Fitting a minibinder to an actinomycete carrier domain

The binder covers a largely helical surface of a carrier domain-containing protein from Actinomycetes, where nonpolar side chains lie beside acidic ones and an adjoining loop. All structures and binding outcomes here are computed, with no affinity measurements behind them.

The target sequence is MSATTPAPVASSAPWDPRFEQVLRGALRLLSPGDVLAPDTCLSAAGMDSMSTIDTLMQLEDIYEVTFPDDRLTGETFATPGALWAVLGELRAAG

The starting binder sequence is SVDEVVDRVMAMFKEYLERIGEYSEEIEKEFKKIARAMIEKKIKEVDKMGLSDEERREAIESIIIIVMRDLKRMQRERLNQ

In silico complex, binder last:
């Protein structure tokens, strides 16, 4: 009989707390108790065009990166996992 | 059309300016000229690519994000003078 899988602790995401704080500020339909998962649909959680742009600029400031124009796509901002992956690429290149 | 994309961007930018308390007709007029020039160039480039209708719509949404980011950066720099 399999042991009970340990539940994720407060930070089950691969990203640091600053990234999550920025996203939660943009996701007005996400309750504070909901888990922000790598596959969470950001638009369904309340992200719109204006909050996408606000999120982009906050992340650029915090992580001292600039998203190239060709990464400013619907796929990049579809989920936290996609956005974090692009951000990670930009941080490694810098 | 170019006019429709300009209108969408300027509606968003006006809302942003009002939210931060910096709206004026002079700023709106100045930035509309800037936005139109950027959008015209980008749409002309997109229209030369032979994209499907859906690909073109996706490209337009990306243009809106790019232009809005650039306009907000320009306005932010003005406030920091």
């Amino acid at each position: 009989m399999s042991a009970t899988t340990p539940a994720p602790v407060a930070s089950s995401a691969p990203w640091d707390p600053r990234f999550e704080q920025v996203l939660r500020g943009a996701l007005r339909l996400l309750s504070p108790g909901d888990v922000l998962a790598p596959d969470t649909c950001l638009s369904a959680a309340g992200m719109d065009s204006m909050s996408t742009i606000d999120t982009l600029m906050q992340l650029e400031d915090i992580y001292e990166v600039t998203f190239p124009d060709d990464r400013l796509t619907g796929e990049t901002f579809a989920t936290p996992g996609a956005l974090w992956a692009v951000l990670g690429e930009l941080r490694a290149a810098g | 059309s170019v006019d429709e994309v300009v209108d969408r961007v300027m509606a968003m930018f006006k809302e942003y300016l009002e939210r931060i308390g910096e709206y004026s007709e002079e700023i709106e007029k100045e930035f509309k000229k800037i936005a139109r020039a950027m959008i015209e160039k980008k749409i002309k480039e997109v229209d030369k690519m032979g994209l499907s209708d859906e690909e073109r719509r996706e490209a337009i949404e990306s243009i809106i994000i790019i232009v809005m980011r650039d306009l907000k950066r320009m306005q932010r720099e003005r406030l920091n003078q």

Each round changes the parent sequence, the best binder so far, and is judged against it.

What does p.Glu15Gln + p.Lys72Ile do to affinity? Binder Glu15, in helix 1, has no steady contact, while Lys72, in helix 3, pairs with target Asp54 and rests against Met57. Predicted affinity rises greatly, and both changes enter the parent sequence. Gln15 grazes target Met50, Ile72 stays against Met57, and binder Met68 now reaches Met50. A more nonpolar fit may outweigh the lost salt bridge, though neither change can be credited alone.

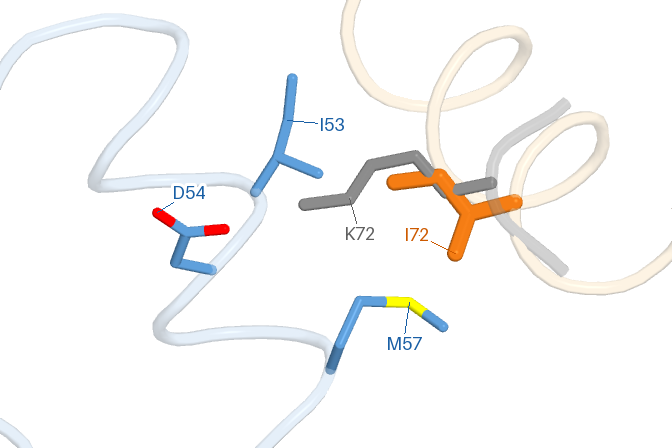
The p.Lys72Ile change beside target Ile53, Asp54 and Met57, with the old side chain gray, the new one orange and target residues blue. Only one of the repeated predictions is pictured each time, with dashes for its possible hydrogen bonds; the text follows the consensus of the predictions, so the two can differ.

Does p.Arg8Glu, at a helix 1 residue that only brushes target Ser49, make the binder stickier? No, it is predicted to be about equally sticky, and the parent stays. Glu8 finds no steady partner, and binder Arg73 gains a hydrogen bond to target Thr66. Position 8 seems too peripheral for its charge to matter.

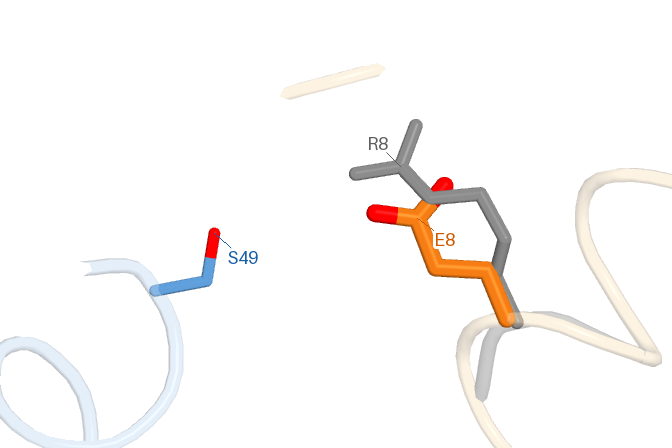
The p.Arg8Glu change near target Ser49.

Does p.Arg8Ala, trimming that same arginine near target Ser49, sacrifice binding strength? No, predicted strength is roughly preserved, and the parent stays. Ala8 has no lasting contact, suggesting that the long side chain contributes little.

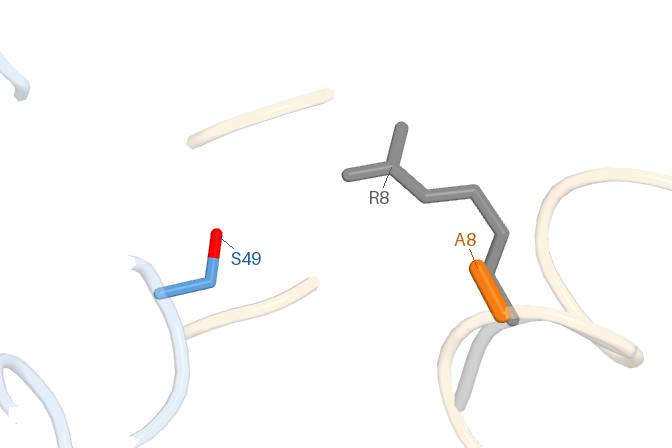
The p.Arg8Ala change near target Ser49.

How does p.Ile66Asn affect affinity, given that this helix 3 isoleucine lies against target Asp69 and Leu72? It lowers predicted affinity sharply and is dropped. Asn66 keeps both neighbors and adds a hydrogen bond to the Asp69 backbone. That bond probably cannot repay the cost of taking a polar amide out of water.

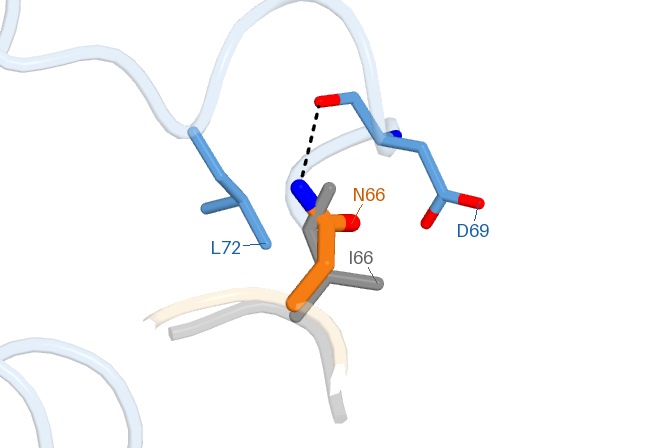
The p.Ile66Asn change beside target Asp69 and Leu72.

Does p.Arg19Lys + p.Met68Lys make the binder stickier? Its Arg19, in helix 1, forms a salt bridge with target Asp54, and its Met68, in helix 3, sits against Met50 and Ile53. No, it is predicted to be far less sticky, and the pair is discarded. No reliable bound arrangement emerges. A charge against nonpolar residues is a plausible culprit, but either change could be responsible.

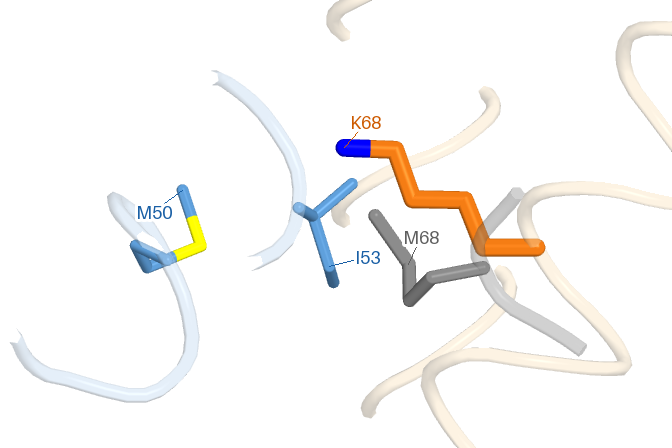
The p.Met68Lys change beside target Met50 and Ile53.

Does p.Met12Gln + p.Met68Tyr sacrifice strength? Binder Met12, in helix 1, covers target Ser49 and Met50, next to Met68 on Met50 and Ile53. Yes, much predicted strength is sacrificed, and neither change is kept. The binder's placement becomes uncertain, so added polarity and crowding are only possible explanations.

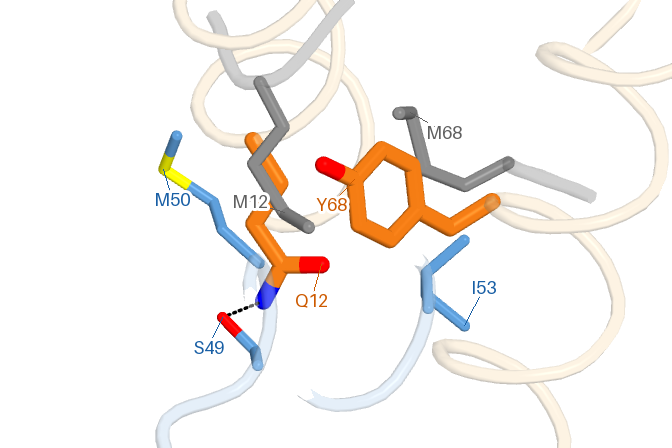
The p.Met12Gln + p.Met68Tyr changes beside target Ser49, Met50 and Ile53.

What does p.Arg19Phe + p.Arg69Asn do to affinity? Binder Arg19 pairs with target Asp54. Binder Arg69, in helix 3, lies on target Leu56 and Met57, forms salt bridges with Glu60 and Asp69, and hydrogen-bonds to the Phe67 backbone. Predicted affinity falls steeply, and the parent stands. No dependable complex is modelled. Both arginines' interactions are given up together, so their shares cannot be separated.

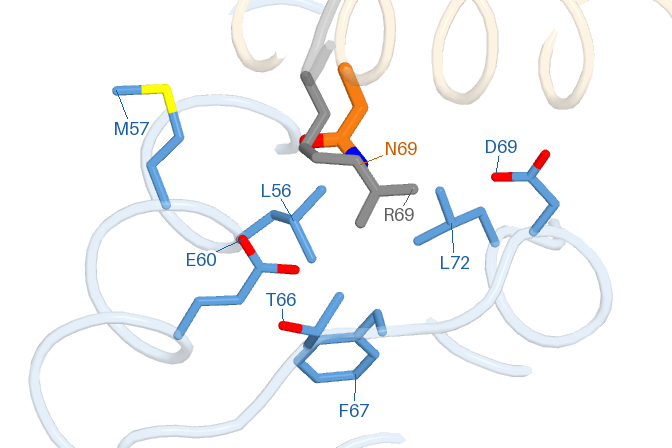
The p.Arg69Asn change among target Leu56, Met57, Glu60, Phe67 and Asp69.

Does p.Arg8Ala + p.Ile65Asn make the binder stickier? Its Arg8 skims target Ser49, while Ile65, in helix 3, nestles among Thr52, Ile53 and Leu72. No, it is predicted to be less sticky, and the pair is dropped. Ala8 has no steady partner. Asn65 keeps target Ile53 and hydrogen-bonds to the Leu72 backbone, but no longer packs against Thr52 or Leu72. Since p.Arg8Ala alone is neutral, the lost nonpolar packing is the likely cause.

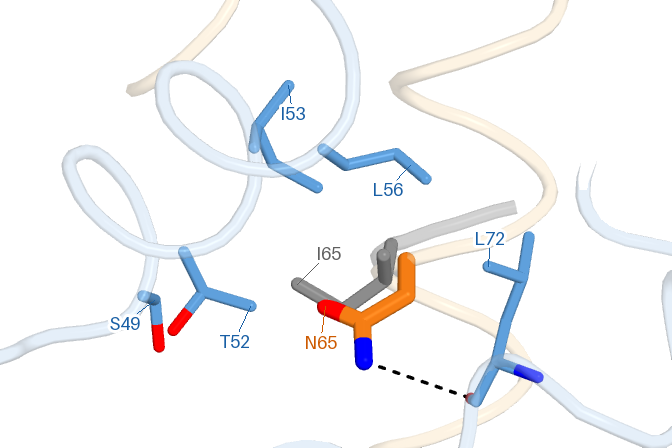
The p.Ile65Asn change among target Thr52, Ile53 and Leu72.

Does p.Arg69Thr sacrifice strength, replacing the arginine that spans target Leu56, Met57, Glu60, Phe67 and Asp69? Yes, the predicted loss is large, and the change is rejected. Thr69 retains only target Leu56. It appears too short to fill the site or reach a polar partner.

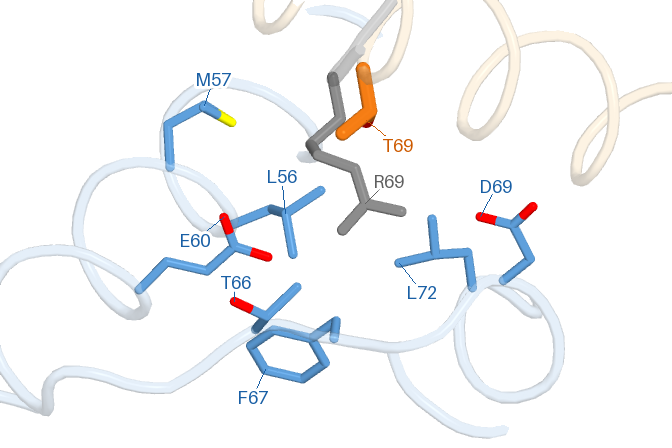
The p.Arg69Thr change among target Leu56, Met57, Glu60, Phe67 and Asp69.

What happens to affinity with p.Arg19Ile, at the residue paired with target Asp54? Predicted affinity falls, and the parent stays. Ile19 makes no steady contact, and binder Met68 slips off target Met50. The salt bridge, which isoleucine cannot form, is probably useful.

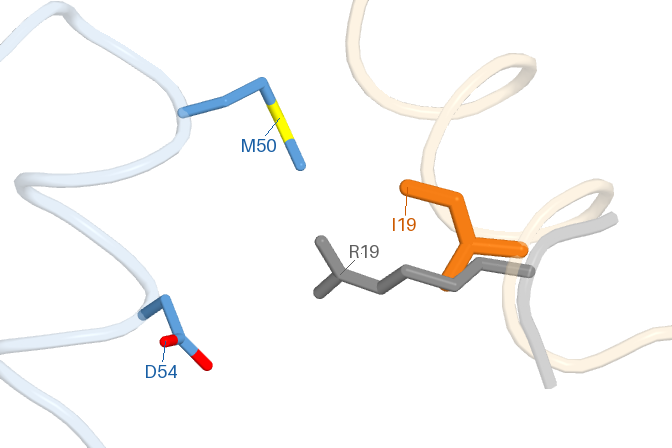
The p.Arg19Ile change near target Met50 and Asp54.

Does p.Ile66Val, shortening the side chain against target Asp69 and Leu72, make the binder stickier? No, predicted stickiness is about equal, and Ile66 remains. Valine holds the same contacts. Set beside the asparagine round, this suggests that nonpolar character matters more here than exact size.

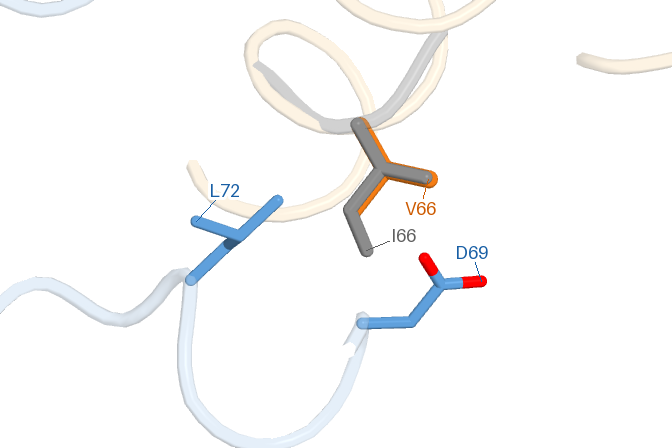
The p.Ile66Val change beside target Asp69 and Leu72.

Does p.Met12Gln + p.Met68Phe sacrifice strength, replacing the methionines that cover target Ser49, Met50 and Ile53? Yes, predicted strength drops greatly, and both changes are discarded. Phe68 keeps target Met50 and Ile53, while Gln12 keeps only Ser49. Binder Arg19 settles on Met50, Arg69 leaves Met57, and Arg76 trades its salt bridge with Asp61 for contact with Met57. Either the polar glutamine or the rigid ring might disturb the fit.

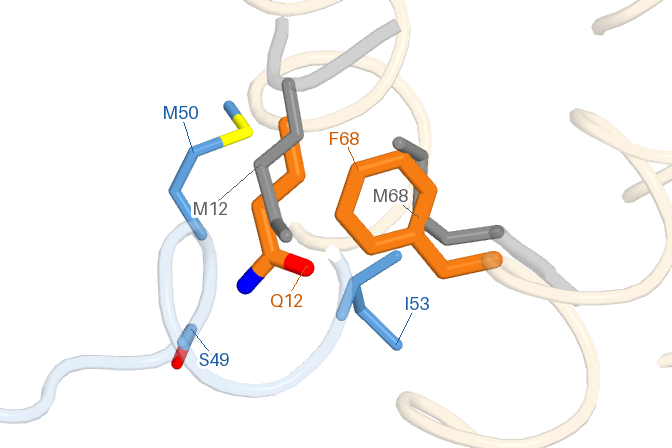
The p.Met12Gln + p.Met68Phe changes beside target Ser49, Met50 and Ile53.

What does p.Arg73Phe do to affinity, given this helix 3 arginine's salt bridge with target Glu60? It lowers predicted affinity and is not kept. Phe73 finds no stable contact, binder Arg69 loses target Met57, and binder Arg76 loses Asp61. The ring seems to unsettle this acidic edge while offering nothing in return.

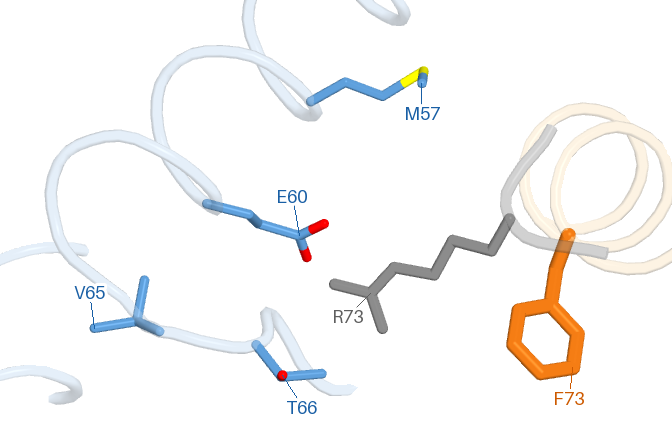
The p.Arg73Phe change near target Met57, Glu60 and Thr66.

Does p.Ile65Glu + p.Ile66Leu make the binder stickier? Its Ile65 meets target Thr52, Ile53 and Leu72, and its Ile66 meets Asp69 and Leu72. No, it is predicted to be much less sticky, and the parent stands. The model cannot place the binder with confidence. Burying an acid is the likelier problem, although the leucine is not tested separately.

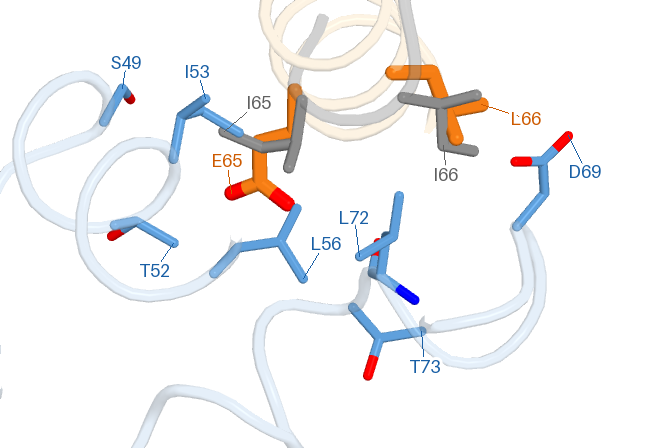
The p.Ile65Glu + p.Ile66Leu changes among target Thr52, Ile53, Asp69 and Leu72.

Does p.Arg69His sacrifice strength, given the arginine's packing on target Leu56 and Met57 and its polar links to Glu60, Phe67 and Asp69? No, predicted strength improves, and His69 joins the parent sequence. The ring lies against target Leu56, Met57, Glu60 and Leu72 and hydrogen-bonds to Glu60. The gain comes despite losing the arginine's salt bridges, binder Arg73's bridge to Glu60 and binder Met68's contact with Met50. Unlike threonine, histidine apparently fills the site while still reaching a polar partner.

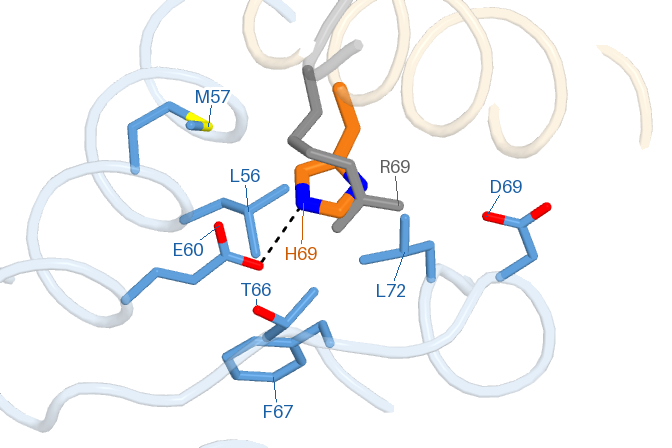
The p.Arg69His change among target Leu56, Met57, Glu60 and Leu72.

How does p.Ile65Leu affect affinity, with the isoleucine now against target Ser49, Thr52, Ile53 and Leu72? It leaves predicted affinity about unchanged, and Ile65 stays. Leucine loses Ser49 but keeps the rest, so a similar nonpolar side chain seems to serve equally well.

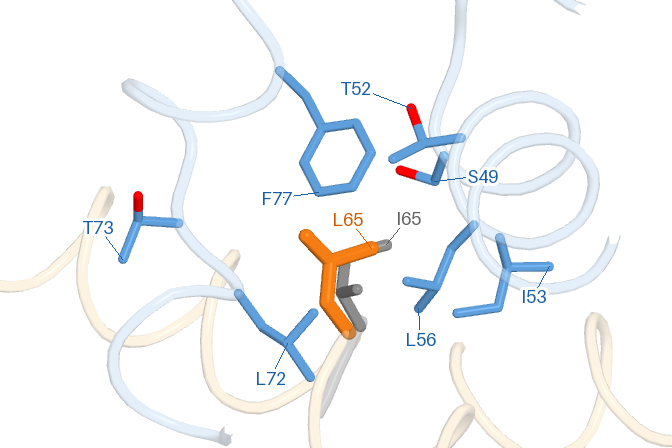
The p.Ile65Leu change among target Ser49, Thr52, Ile53 and Leu72.

The best design carries p.Glu15Gln + p.Arg69His + p.Lys72Ile. It has a confidently modelled interface and is predicted to bind far better than the starting binder.

Its sequence is SVDEVVDRVMAMFKQYLERIGEYSEEIEKEFKKIARAMIEKKIKEVDKMGLSDEERREAIESIIIIVMHDLIRMQRERLNQ

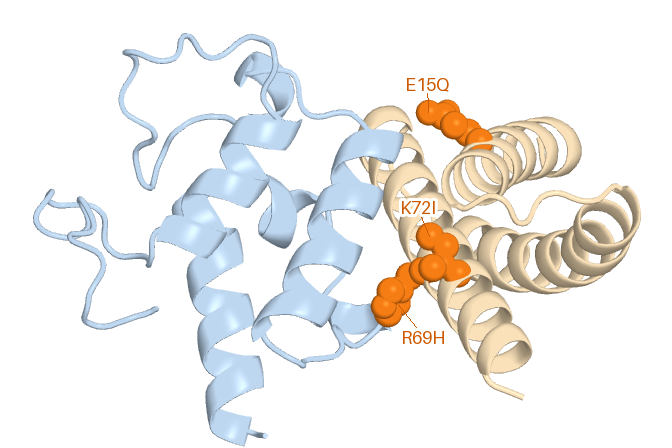
The whole final complex, with the target pale blue, the binder pale orange and side chains that differ from the start as orange spheres.

The predictions favor a nonpolar center on helix 3: isoleucine or leucine at binder position 65, against target Thr52, Ile53 and Leu72, and isoleucine or valine at 66, against Asp69 and Leu72. At binder position 69 they prefer histidine, which combines packing with a hydrogen bond to target Glu60. Binder Gln15 and Ile72, on target Met50 and Met57, are supported as a pair. Binder Met12 and Met68 are worth keeping, though each is only ever replaced alongside another change.

Around that center, the predictions favor arginine at binder position 19, facing target Asp54, and arginine over phenylalanine at 73, while position 8 is tolerant. They argue against polar side chains at 65 and 66, even ones that add a hydrogen bond, against a short side chain at 69, and against nonpolar replacements at 19 and 73.